# Editing a minibinder against a DUF1795 domain

One glutamate stood out in this site, a negative charge on a β-sheet amid largely hydrophobic neighbors. It belonged to our target, a DUF1795 domain-containing protein from Enterobacterales. Every structure and every effect on binding described here was computed, and none was measured.

The target sequence: MKTVPFALSEGVLNLPAAVQDHSINVLKFADATLVITRAWDIPAGDEEKYLSQQLGKIKRNMKKVVLGEVADSDIAGIPAREVALRFENQHLMVYEKLAVARVDDHLLAFTLSRMQPFDADADAFWTAIKAGLQPGG

The starting binder, 69 residues long: MKKITKIVNGIIISIYQSDDEIIFEAEKDGKKYELILRKKNKNSYYIARGVDDEDIEVIFYRLIPFLNQ

The predicted pose of the binder on its target:
Amino acid sequence: MKTVPFALSEGVLNLPAAVQDHSINVLKFADATLVITRAWDIPAGDEEKYLSQQLGKIKRNMKKVVLGEVADSDIAGIPAREVALRFENQHLMVYEKLAVARVDDHLLAFTLSRMQPFDADADAFWTAIKAGLQPGG
Amino acid sequence: MKKITKIVNGIIISIYQSDDEIIFEAEKDGKKYELILRKKNKNSYYIARGVDDEDIEVIFYRLIPFLNQ
Repeated sequence: MKTVPFALSEGVLNLPAAVQDHSINVLKFADATLVITRAWDIPAGDEEKYLSQQLGKIKRNMKKVVLGEVADSDIAGIPAREVALRFENQHLMVYEKLAVARVDDHLLAFTLSRMQPFDADADAFWTAIKAGLQPGG
Repeated sequence: MKKITKIVNGIIISIYQSDDEIIFEAEKDGKKYELILRKKNKNSYYIARGVDDEDIEVIFYRLIPFLNQ
């Protein structure tokens, strides 16, 4: 019987069937937080539509939102769509980078949030995060 | 369990944090919504209860980066 490996922080769990991983990762750094989310059952070709819908929800629900232009990017060579944005939370400005890429049959989203504008060091940090994915296979 | 209250876009959000779960609650138009994240390991949560309102969901998710341990 073939098994499907599923990686955890504690190691690898070999499962008897494929799963949809709906977990959320929250990685706190000294001056930023990376949140990783997953979206399942999004039809192929709807990657831009998914991102646009998420940005619309942010714009209508958060204050003082500014959205940058959506641009081509990559997560470790996997094509991605990326946008910079900012909004106000509790009278403080929040600055975010959001990138979405299709990995196999689901969308993987990286959101890096910080309380200061992205300078050159922060941009390099964001680039290093995106380059750090080693896809299974 | 520690309780924090936030107001986003006129919606009152109650956030309950413990060592192994985070619970977001909000009421909109008389309907109660909940997001329950349970700690899977040091840097990972699974969704024990999801939110069936797209606007409430976005609000809850945008608050995640600002929560303490």

That glutamate, target Glu96, formed a salt bridge with Arg62 on the binder's helix. The helix lay across the target's sheet, while the binder's fifth strand paired with the sheet's edge. Each variant was made from the best binder so far, which I'll call the working design, and was compared with it.

## Ser18→Thr, Ile47→Leu and Tyr61→Leu

In the binder, Ser18 sat in a loop without a lasting partner. Ile47, on the fifth strand, rested against target Ile24, and Tyr61, on the helix, against target Ile24 and Thr37. For this variant, the predicted strength of binding grew greatly, and it became the working design.

Leu47 added a backbone hydrogen bond to target Ile24, while Leu61 only brushed target Ile24 and Val35. Binder Asn43 switched its backbone pairing from target Val26 to Lys28. The strands may have found a better register, though no single edit could take the credit.

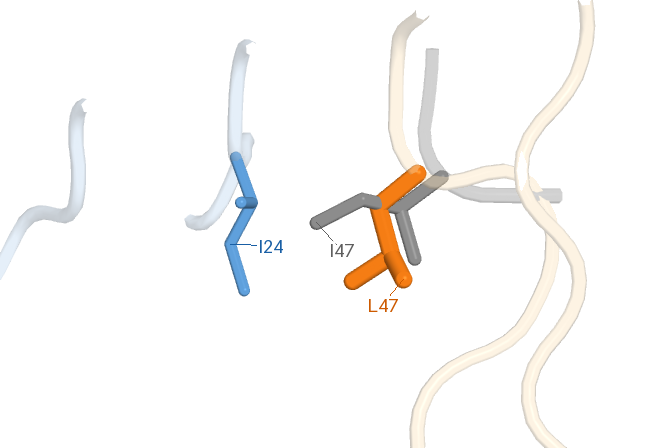
Ile47→Leu beside target Ile24, with the old binder laid onto the new pose, the old side chain gray, the new one orange and the target blue. The close-ups each come from a single predicted structure, whose polar contacts are dashed; some don't hold up in repeat predictions, and the text doesn't count them.

## Asn9→Phe, Tyr46→Phe, Arg62→His and Pro65→Ala

Binder Asn9, in a loop, hydrogen-bonded to target Asn61, while Tyr46 and Pro65 grazed the sheet. Arg62 lay against target Ile58, Met62 and Phe87 on its way to Glu96. Carrying these edits, the binder was predicted to bind far worse than the working design.

No reliable pose emerged. Histidine, shorter and mostly neutral, probably could not replace arginine's salt bridge, although the other edits may have contributed.

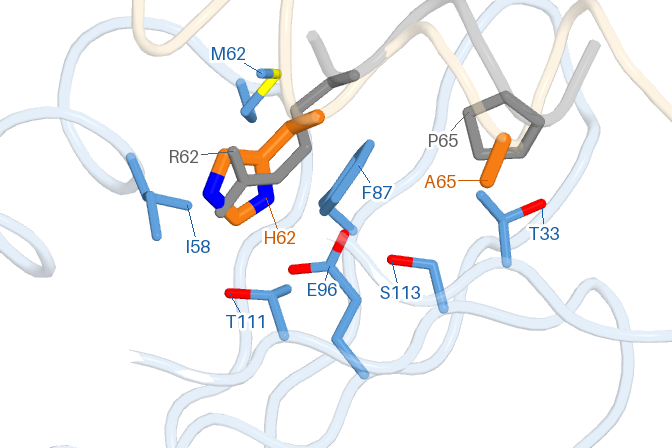
Arg62→His and Pro65→Ala among target residues including Phe87, Glu96 and Ser113.

## Tyr46→Lys, Glu54→Asp, Val58→Leu and Phe66→Leu

Binder Tyr46 skimmed target Ile24 and Asn25. Along the helix, Glu54 paired with target Lys57, Val58 touched target Lys57 and Ile58, and Phe66 covered target Asn89, Gln90, Leu92, Val94 and Met115. These edits improved the modeled affinity and were carried forward.

Asp54 kept the salt bridge, Lys46 and Leu58 kept their neighbors, and Leu66 gave up only target Gln90, which now hydrogen-bonded to binder Lys6. Perhaps the leucines fitted their hydrophobic patches better, but neither was tested alone.

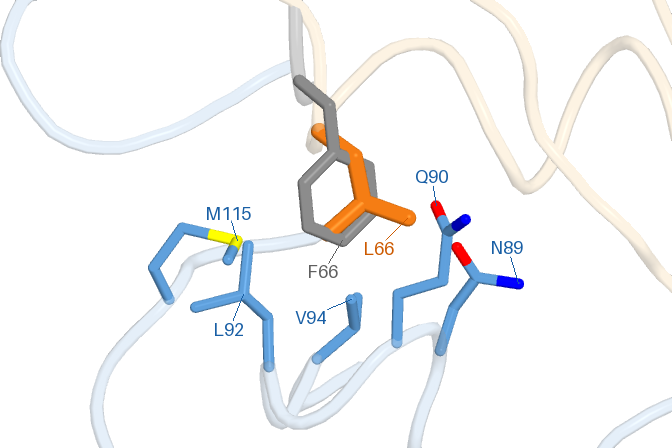
Phe66→Leu with target Asn89, Gln90, Leu92, Val94 and Met115.

## Leu37→Phe, Leu58→Asn, Leu66→Arg and Gln69→Arg

Binder Leu37, on the fourth strand, leaned on target Val26. Leu58 and Leu66 occupied the patches we just met, and the terminal Gln69 had no regular partner. The predicted outcome was a large loss of affinity.

The binder could not be placed with confidence. Swapping interface leucines for polar or charged side chains plausibly cost it hydrophobic packing.

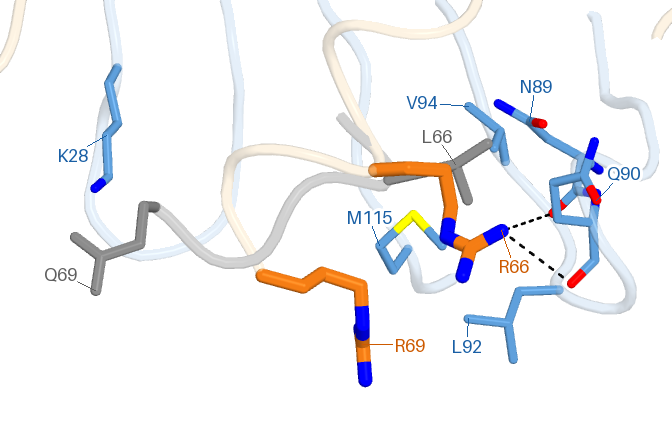
Leu66→Arg and Gln69→Arg with target residues including Lys28, Leu92, Val94 and Met115.

## Ile7→Leu, Lys40→Leu and Leu58→Ile

On the binder's first strand, Ile7 made a backbone hydrogen bond to target Asn89. Lys40, on the fourth, formed a salt bridge with target Glu10, and Leu58 met target Lys57 and Ile58. For this variant, the computed strength of binding shrank sharply.

Leu7 bonded to target Gln90 instead, Leu40 scarcely reached target Ser9, and binder Ile58 kept the leucine's partners. Losing lysine's polar tip may have hurt, as may β-branching in the helix, but the contacts did not fully explain so large a drop.

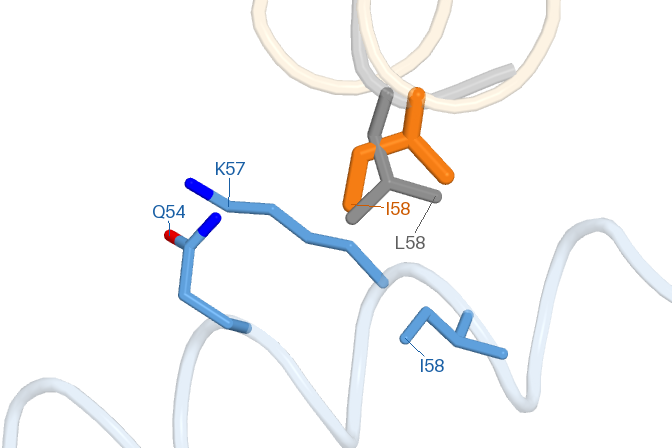
Leu58→Ile facing target Gln54, Lys57 and Ile58.

## Leu35→Met and Asn68→Asp

Neither Leu35, on the binder's fourth strand, nor Asn68, in its tail, touched the target consistently. Carrying both edits, the binder was expected to bind better than the working design, and it took over that role.

Met35 still had no partner, but Asp68 formed a salt bridge with target Lys28. That charge pair seemed the likelier source of the gain, which came even as binder Lys40 lost its bridge to target Glu10.

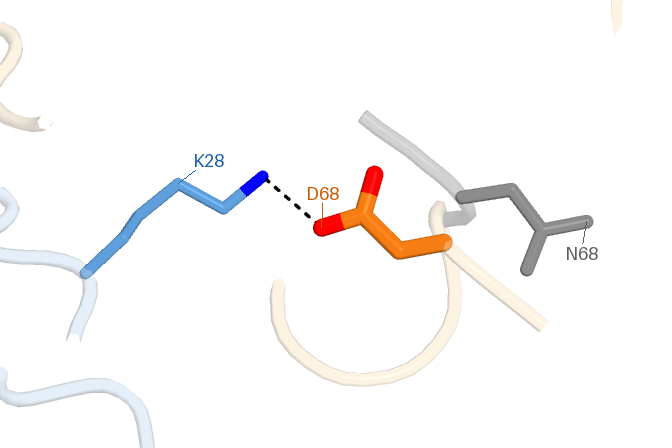
Asn68→Asp next to target Lys28.

## Lys6→Thr, Ser44→Met, Glu57→Gly and Arg62→Ile

Binder Lys6 hydrogen-bonded to target Gln90, Ser44 and Glu57 lightly touched the target's edge strand, and Arg62 held target Glu96. These edits greatly weakened the predicted affinity.

There was no trustworthy pose to inspect. Isoleucine offered no charge for the glutamate, and glycine tends to loosen helices, so either could have been responsible.

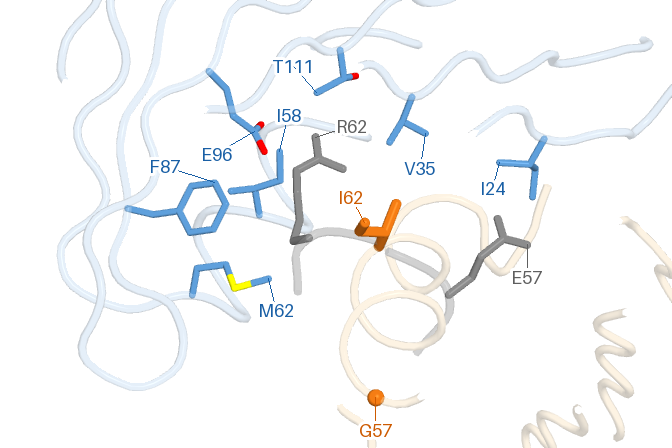
Arg62→Ile and Glu57→Gly with target residues including Ile24, Phe87 and Glu96.

## Asp20→Asn, Lys28→Arg and Arg49→Lys

The binder's Asp20, in a loop, and its Lys28 and Arg49, on strands, all lacked persistent target contacts. The predicted outcome was essentially no change in affinity, and the working design stayed.

The replacements found no partners either, which probably explained why these mild edits were tolerated.

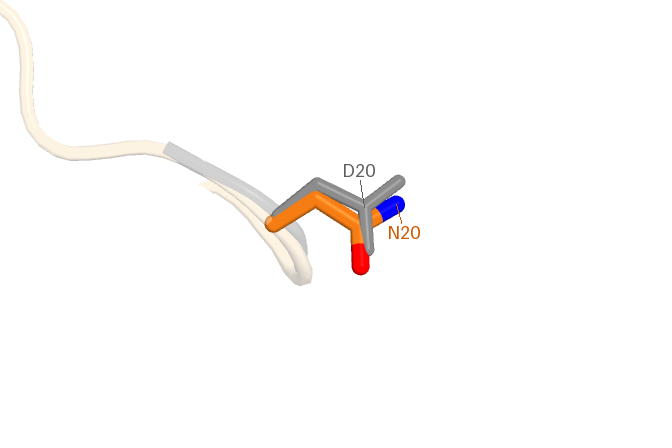
Asp20→Asn, with no target residue near enough to draw.

## Lys6→Phe, Ile7→Lys and Ser44→Val

Binder Lys6 and Ile7 hydrogen-bonded to target Gln90 and Asn89, respectively, and Ser44 brushed target Val26 and Leu27. For this variant, the modeled strength of binding shrank.

Phe6 rested on target Gln90 without a hydrogen bond, Lys7 made a backbone bond to that glutamine, and Val44 stayed peripheral. Binder Val8 lost target Met62, and Pro65 and Leu66 lost target Val94. A change at the first strand may have unsettled the nearby packing.

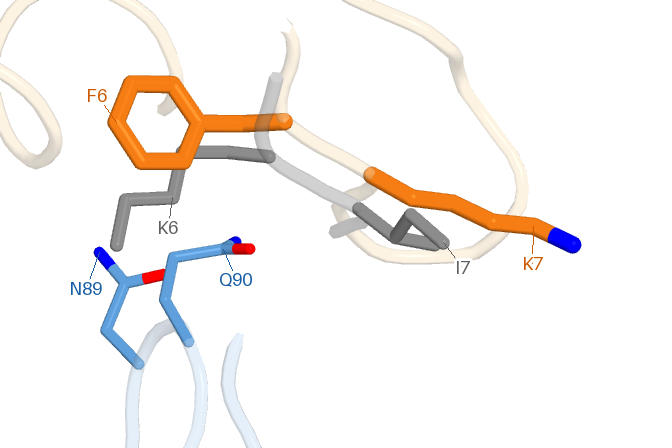
Lys6→Phe and Ile7→Lys beside target Asn89 and Gln90.

## Ile7→Lys and Leu58→Pro

Binder Ile7 had its backbone bond to target Asn89, and Leu58 lay against target Lys57 and Ile58. With these edits, the binder was predicted to bind worse than the working design.

Lys7 again bonded to target Gln90, while Pro58 kept target Lys57 but lost Ile58. Proline, short and disruptive within a helix, was the more natural suspect.

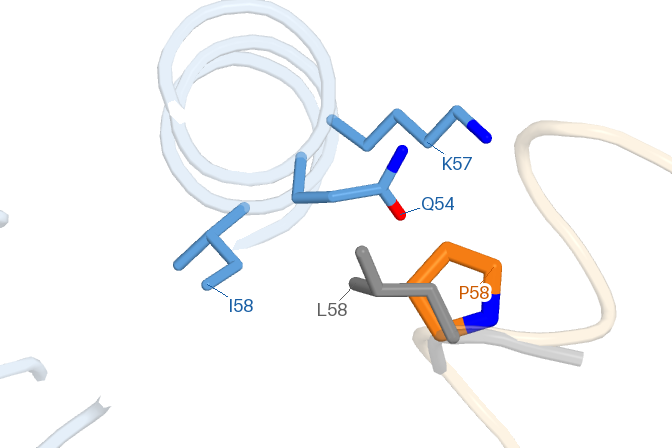
Leu58→Pro opposite target Gln54, Lys57 and Ile58.

## Ser44→Phe, Lys46→Trp, Leu47→Tyr and Leu58→Gln

Binder Ser44 and Lys46 skimmed the target's edge strand, Leu47 paired with the backbone of target Ile24, and Leu58 met the target's helix. These edits weakened the computed affinity substantially.

Phe44 gained a backbone bond to target Val26, and Trp46 and Tyr47 touched target Ser23, but Tyr47 lacked the pairing with Ile24. Gln58 hydrogen-bonded to target Gln54 and left target Ile58. Apparently the new contacts could not repay the lost ones.

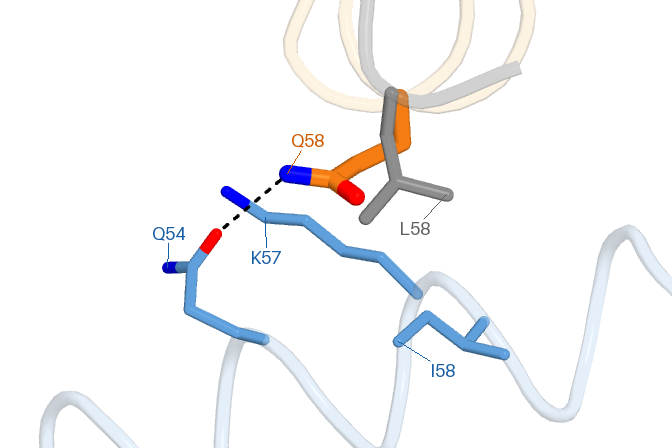
Leu58→Gln with target Gln54, Lys57 and Ile58.

## Ile7→Lys and Ser44→Val

Here binder Ile7, bonded to target Asn89, and Ser44, near target Val26 and Leu27, changed while Lys6 remained. The prediction was about the same affinity, so the edits were not kept.

Lys7 bonded to target Gln90, and Val44 settled against target Leu27. Now recall the variant that also carried Lys6→Phe: that edit was the only difference, which tied the earlier predicted loss to it.

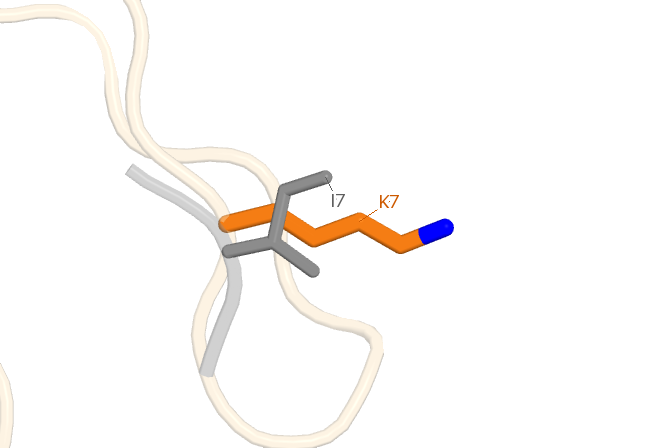
Ile7→Lys, with no target residue close enough to show.

## Lys6→Phe and Glu57→Lys

Binder Lys6 hydrogen-bonded to target Gln90, and Glu57, on the helix, just reached target Ile24. For this variant, the expected strength of binding fell steeply.

No dependable pose was found. Beyond the cost of the phenylalanine, reversing a charge may have been unfavorable on a helix facing target Lys57 and Arg60.

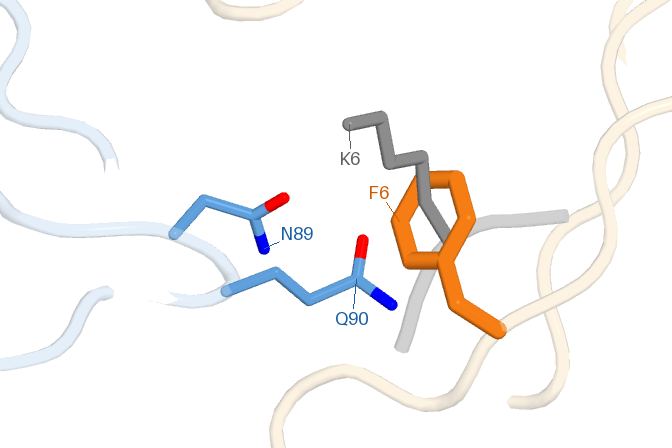
Lys6→Phe near target Asn89 and Gln90, with the variant laid onto the earlier design's pose.

## Lys6→Phe and Lys40→Val

Both binder lysines made hydrogen bonds, Lys6 to target Gln90 and Lys40 to target Ser9. Carrying these replacements, the binder was modeled as binding far worse than the working design.

Neither new residue held a target contact, and binder Asp55 lost its hydrogen bond to target Asn61. Both hydrophobic replacements of Lys40 had now accompanied large predicted losses, suggesting that its polar tip mattered.

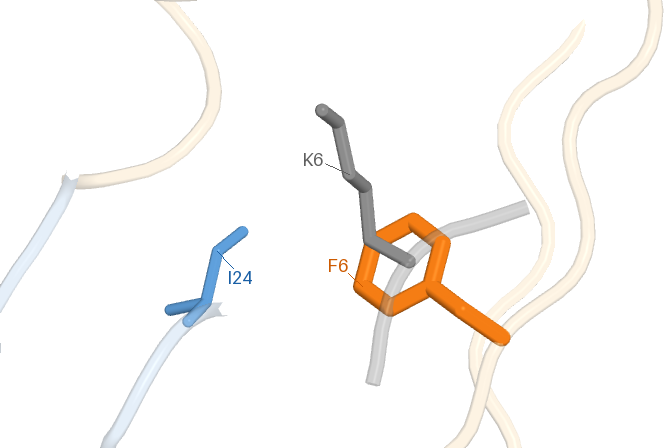
Lys6→Phe and target Ile24, with the old binder laid onto the new pose.

## Tyr45→Trp, Leu58→Lys and Pro65→Gln

Binder Tyr45 paired with the backbone of target Val26 and leaned on target Lys28. Leu58 touched target Lys57 and Ile58, and Pro65 sat on target Val94 and Ser113. These edits severely weakened the predicted affinity.

The pose was uncertain. Lysine may have been repelled by target Lys57, and the larger tryptophan and glutamine may have crowded the sheet.

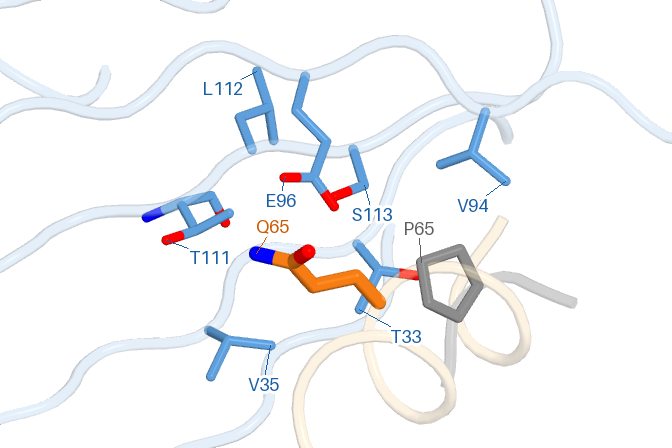
Pro65→Gln with target residues including Val35, Val94 and Ser113, the variant laid onto the earlier design's pose.

## Asp55→Leu and Arg62→Asn

On the binder's helix, Asp55 formed a salt bridge with target Arg60 and a hydrogen bond with target Asn61, while Arg62 paired with target Glu96. The computed outcome was a large loss of affinity.

Leu55 only grazed target Lys57 and Asn61. Asn62 touched target Met62 and made a backbone bond to target Asn89, but missed Glu96. Binder Asp54 also lost target Lys57, so broken charge pairing was the likely cause.

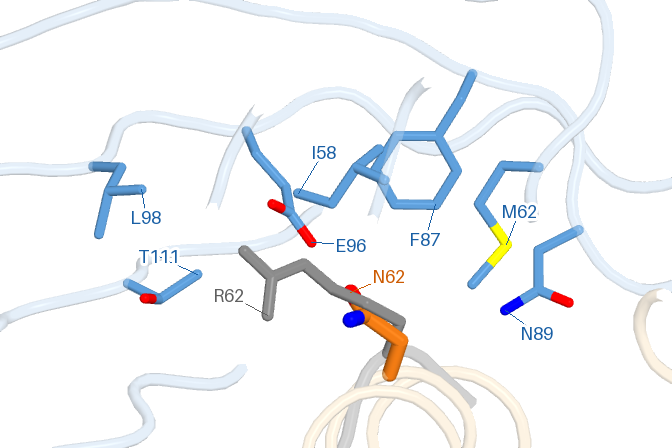
Arg62→Asn among target residues including Met62, Phe87, Asn89 and Glu96.

## Glu57→Asp, Ile59→Val and Ile64→Arg

Also on the binder's helix, Glu57 brushed target Ile24, Ile59 met target Asn61, and Ile64 covered target Val26. For this variant, the predicted strength of binding dropped a long way.

No convincing complex appeared. Placing a charged arginine against valine looked the most disruptive, though the two shortened side chains could not be cleared.

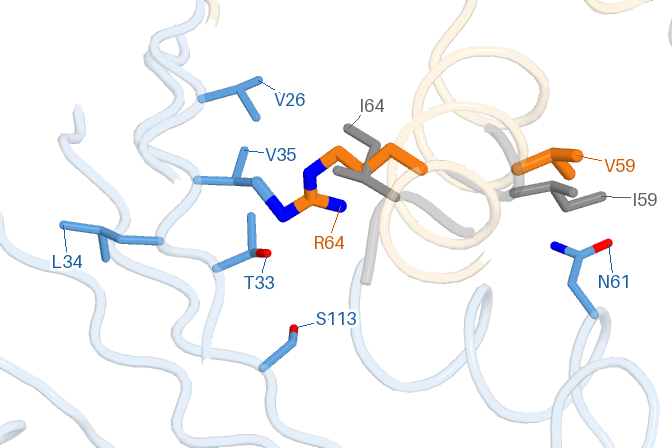
Ile64→Arg and Ile59→Val with target residues including Val26, Val35 and Asn61.

## Lys6→Thr, Leu37→Lys, Leu63→Met and Leu66→Lys

Binder Lys6 bonded to target Gln90, Leu37 rested on target Val26, and Leu63 skimmed target Asn89. Leu66 filled the patch around target Leu92, Val94 and Met115. With these edits, the binder was expected to bind far worse than the working design.

Its placement was unresolved. The new lysines probably brought charge onto hydrophobic surfaces, and threonine may have been too short to reach target Gln90.

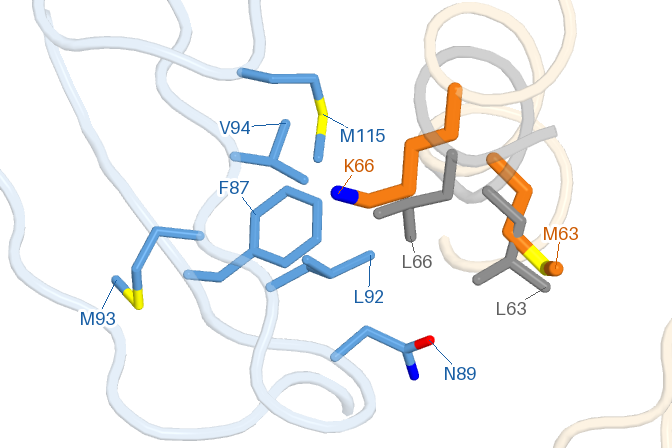
Leu66→Lys and Leu63→Met with target residues including Asn89, Leu92, Val94 and Met115, the variant laid onto the earlier design's pose.

## The edits carried forward

The best design overall came from the Leu35→Met and Asn68→Asp variant. It had inherited Ser18→Thr, Ile47→Leu and Tyr61→Leu, followed by Tyr46→Lys, Glu54→Asp, Val58→Leu and Phe66→Leu. It was predicted to bind far better than the start, with a confidently modeled interface.

The final sequence: MKKITKIVNGIIISIYQTDDEIIFEAEKDGKKYEMILRKKNKNSYKLARGVDDDDIELIFLRLIPLLDQ

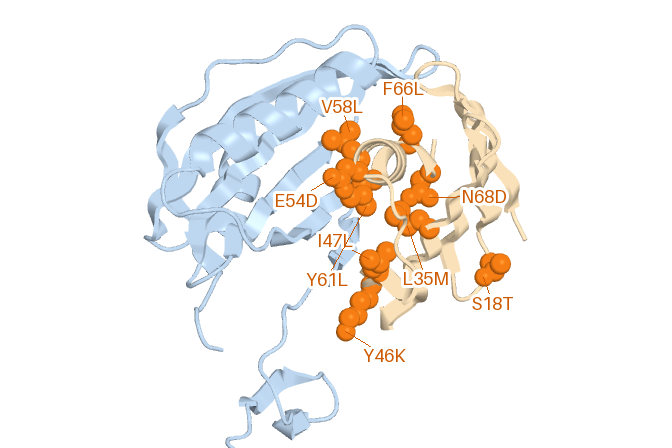
The whole final complex, with the target pale blue, the binder pale orange and the side chains that differ from the start as orange spheres.

So what did this target want? The predictions favored backbone pairing along its edge strand, with binder Asn43, Tyr45 and Leu47 opposite target Lys28, Val26 and Ile24. They also favored aliphatic packing: binder Leu58 against target Ile58, Leu61 against target Ile24 and Val35, Leu37 and Ile64 against target Val26, and Pro65 and Leu66 around target Val94.

Among charged residues, they favored a long, positive Arg62 reaching target Glu96, and acids at binder positions 54, 55 and 68 facing target Lys57, Arg60 and Lys28. Binder Lys6 and Lys40 supplied hydrogen bonds to target Gln90 and Ser9.

Because the edits came in groups, most warnings remained inferences, with Lys6→Phe the best isolated. The predictions also argued against shortening Arg62, making Lys40 hydrophobic, putting proline or polar residues at binder position 58, loading the pairing strand with more aromatics, and placing charges on the target's hydrophobic patches.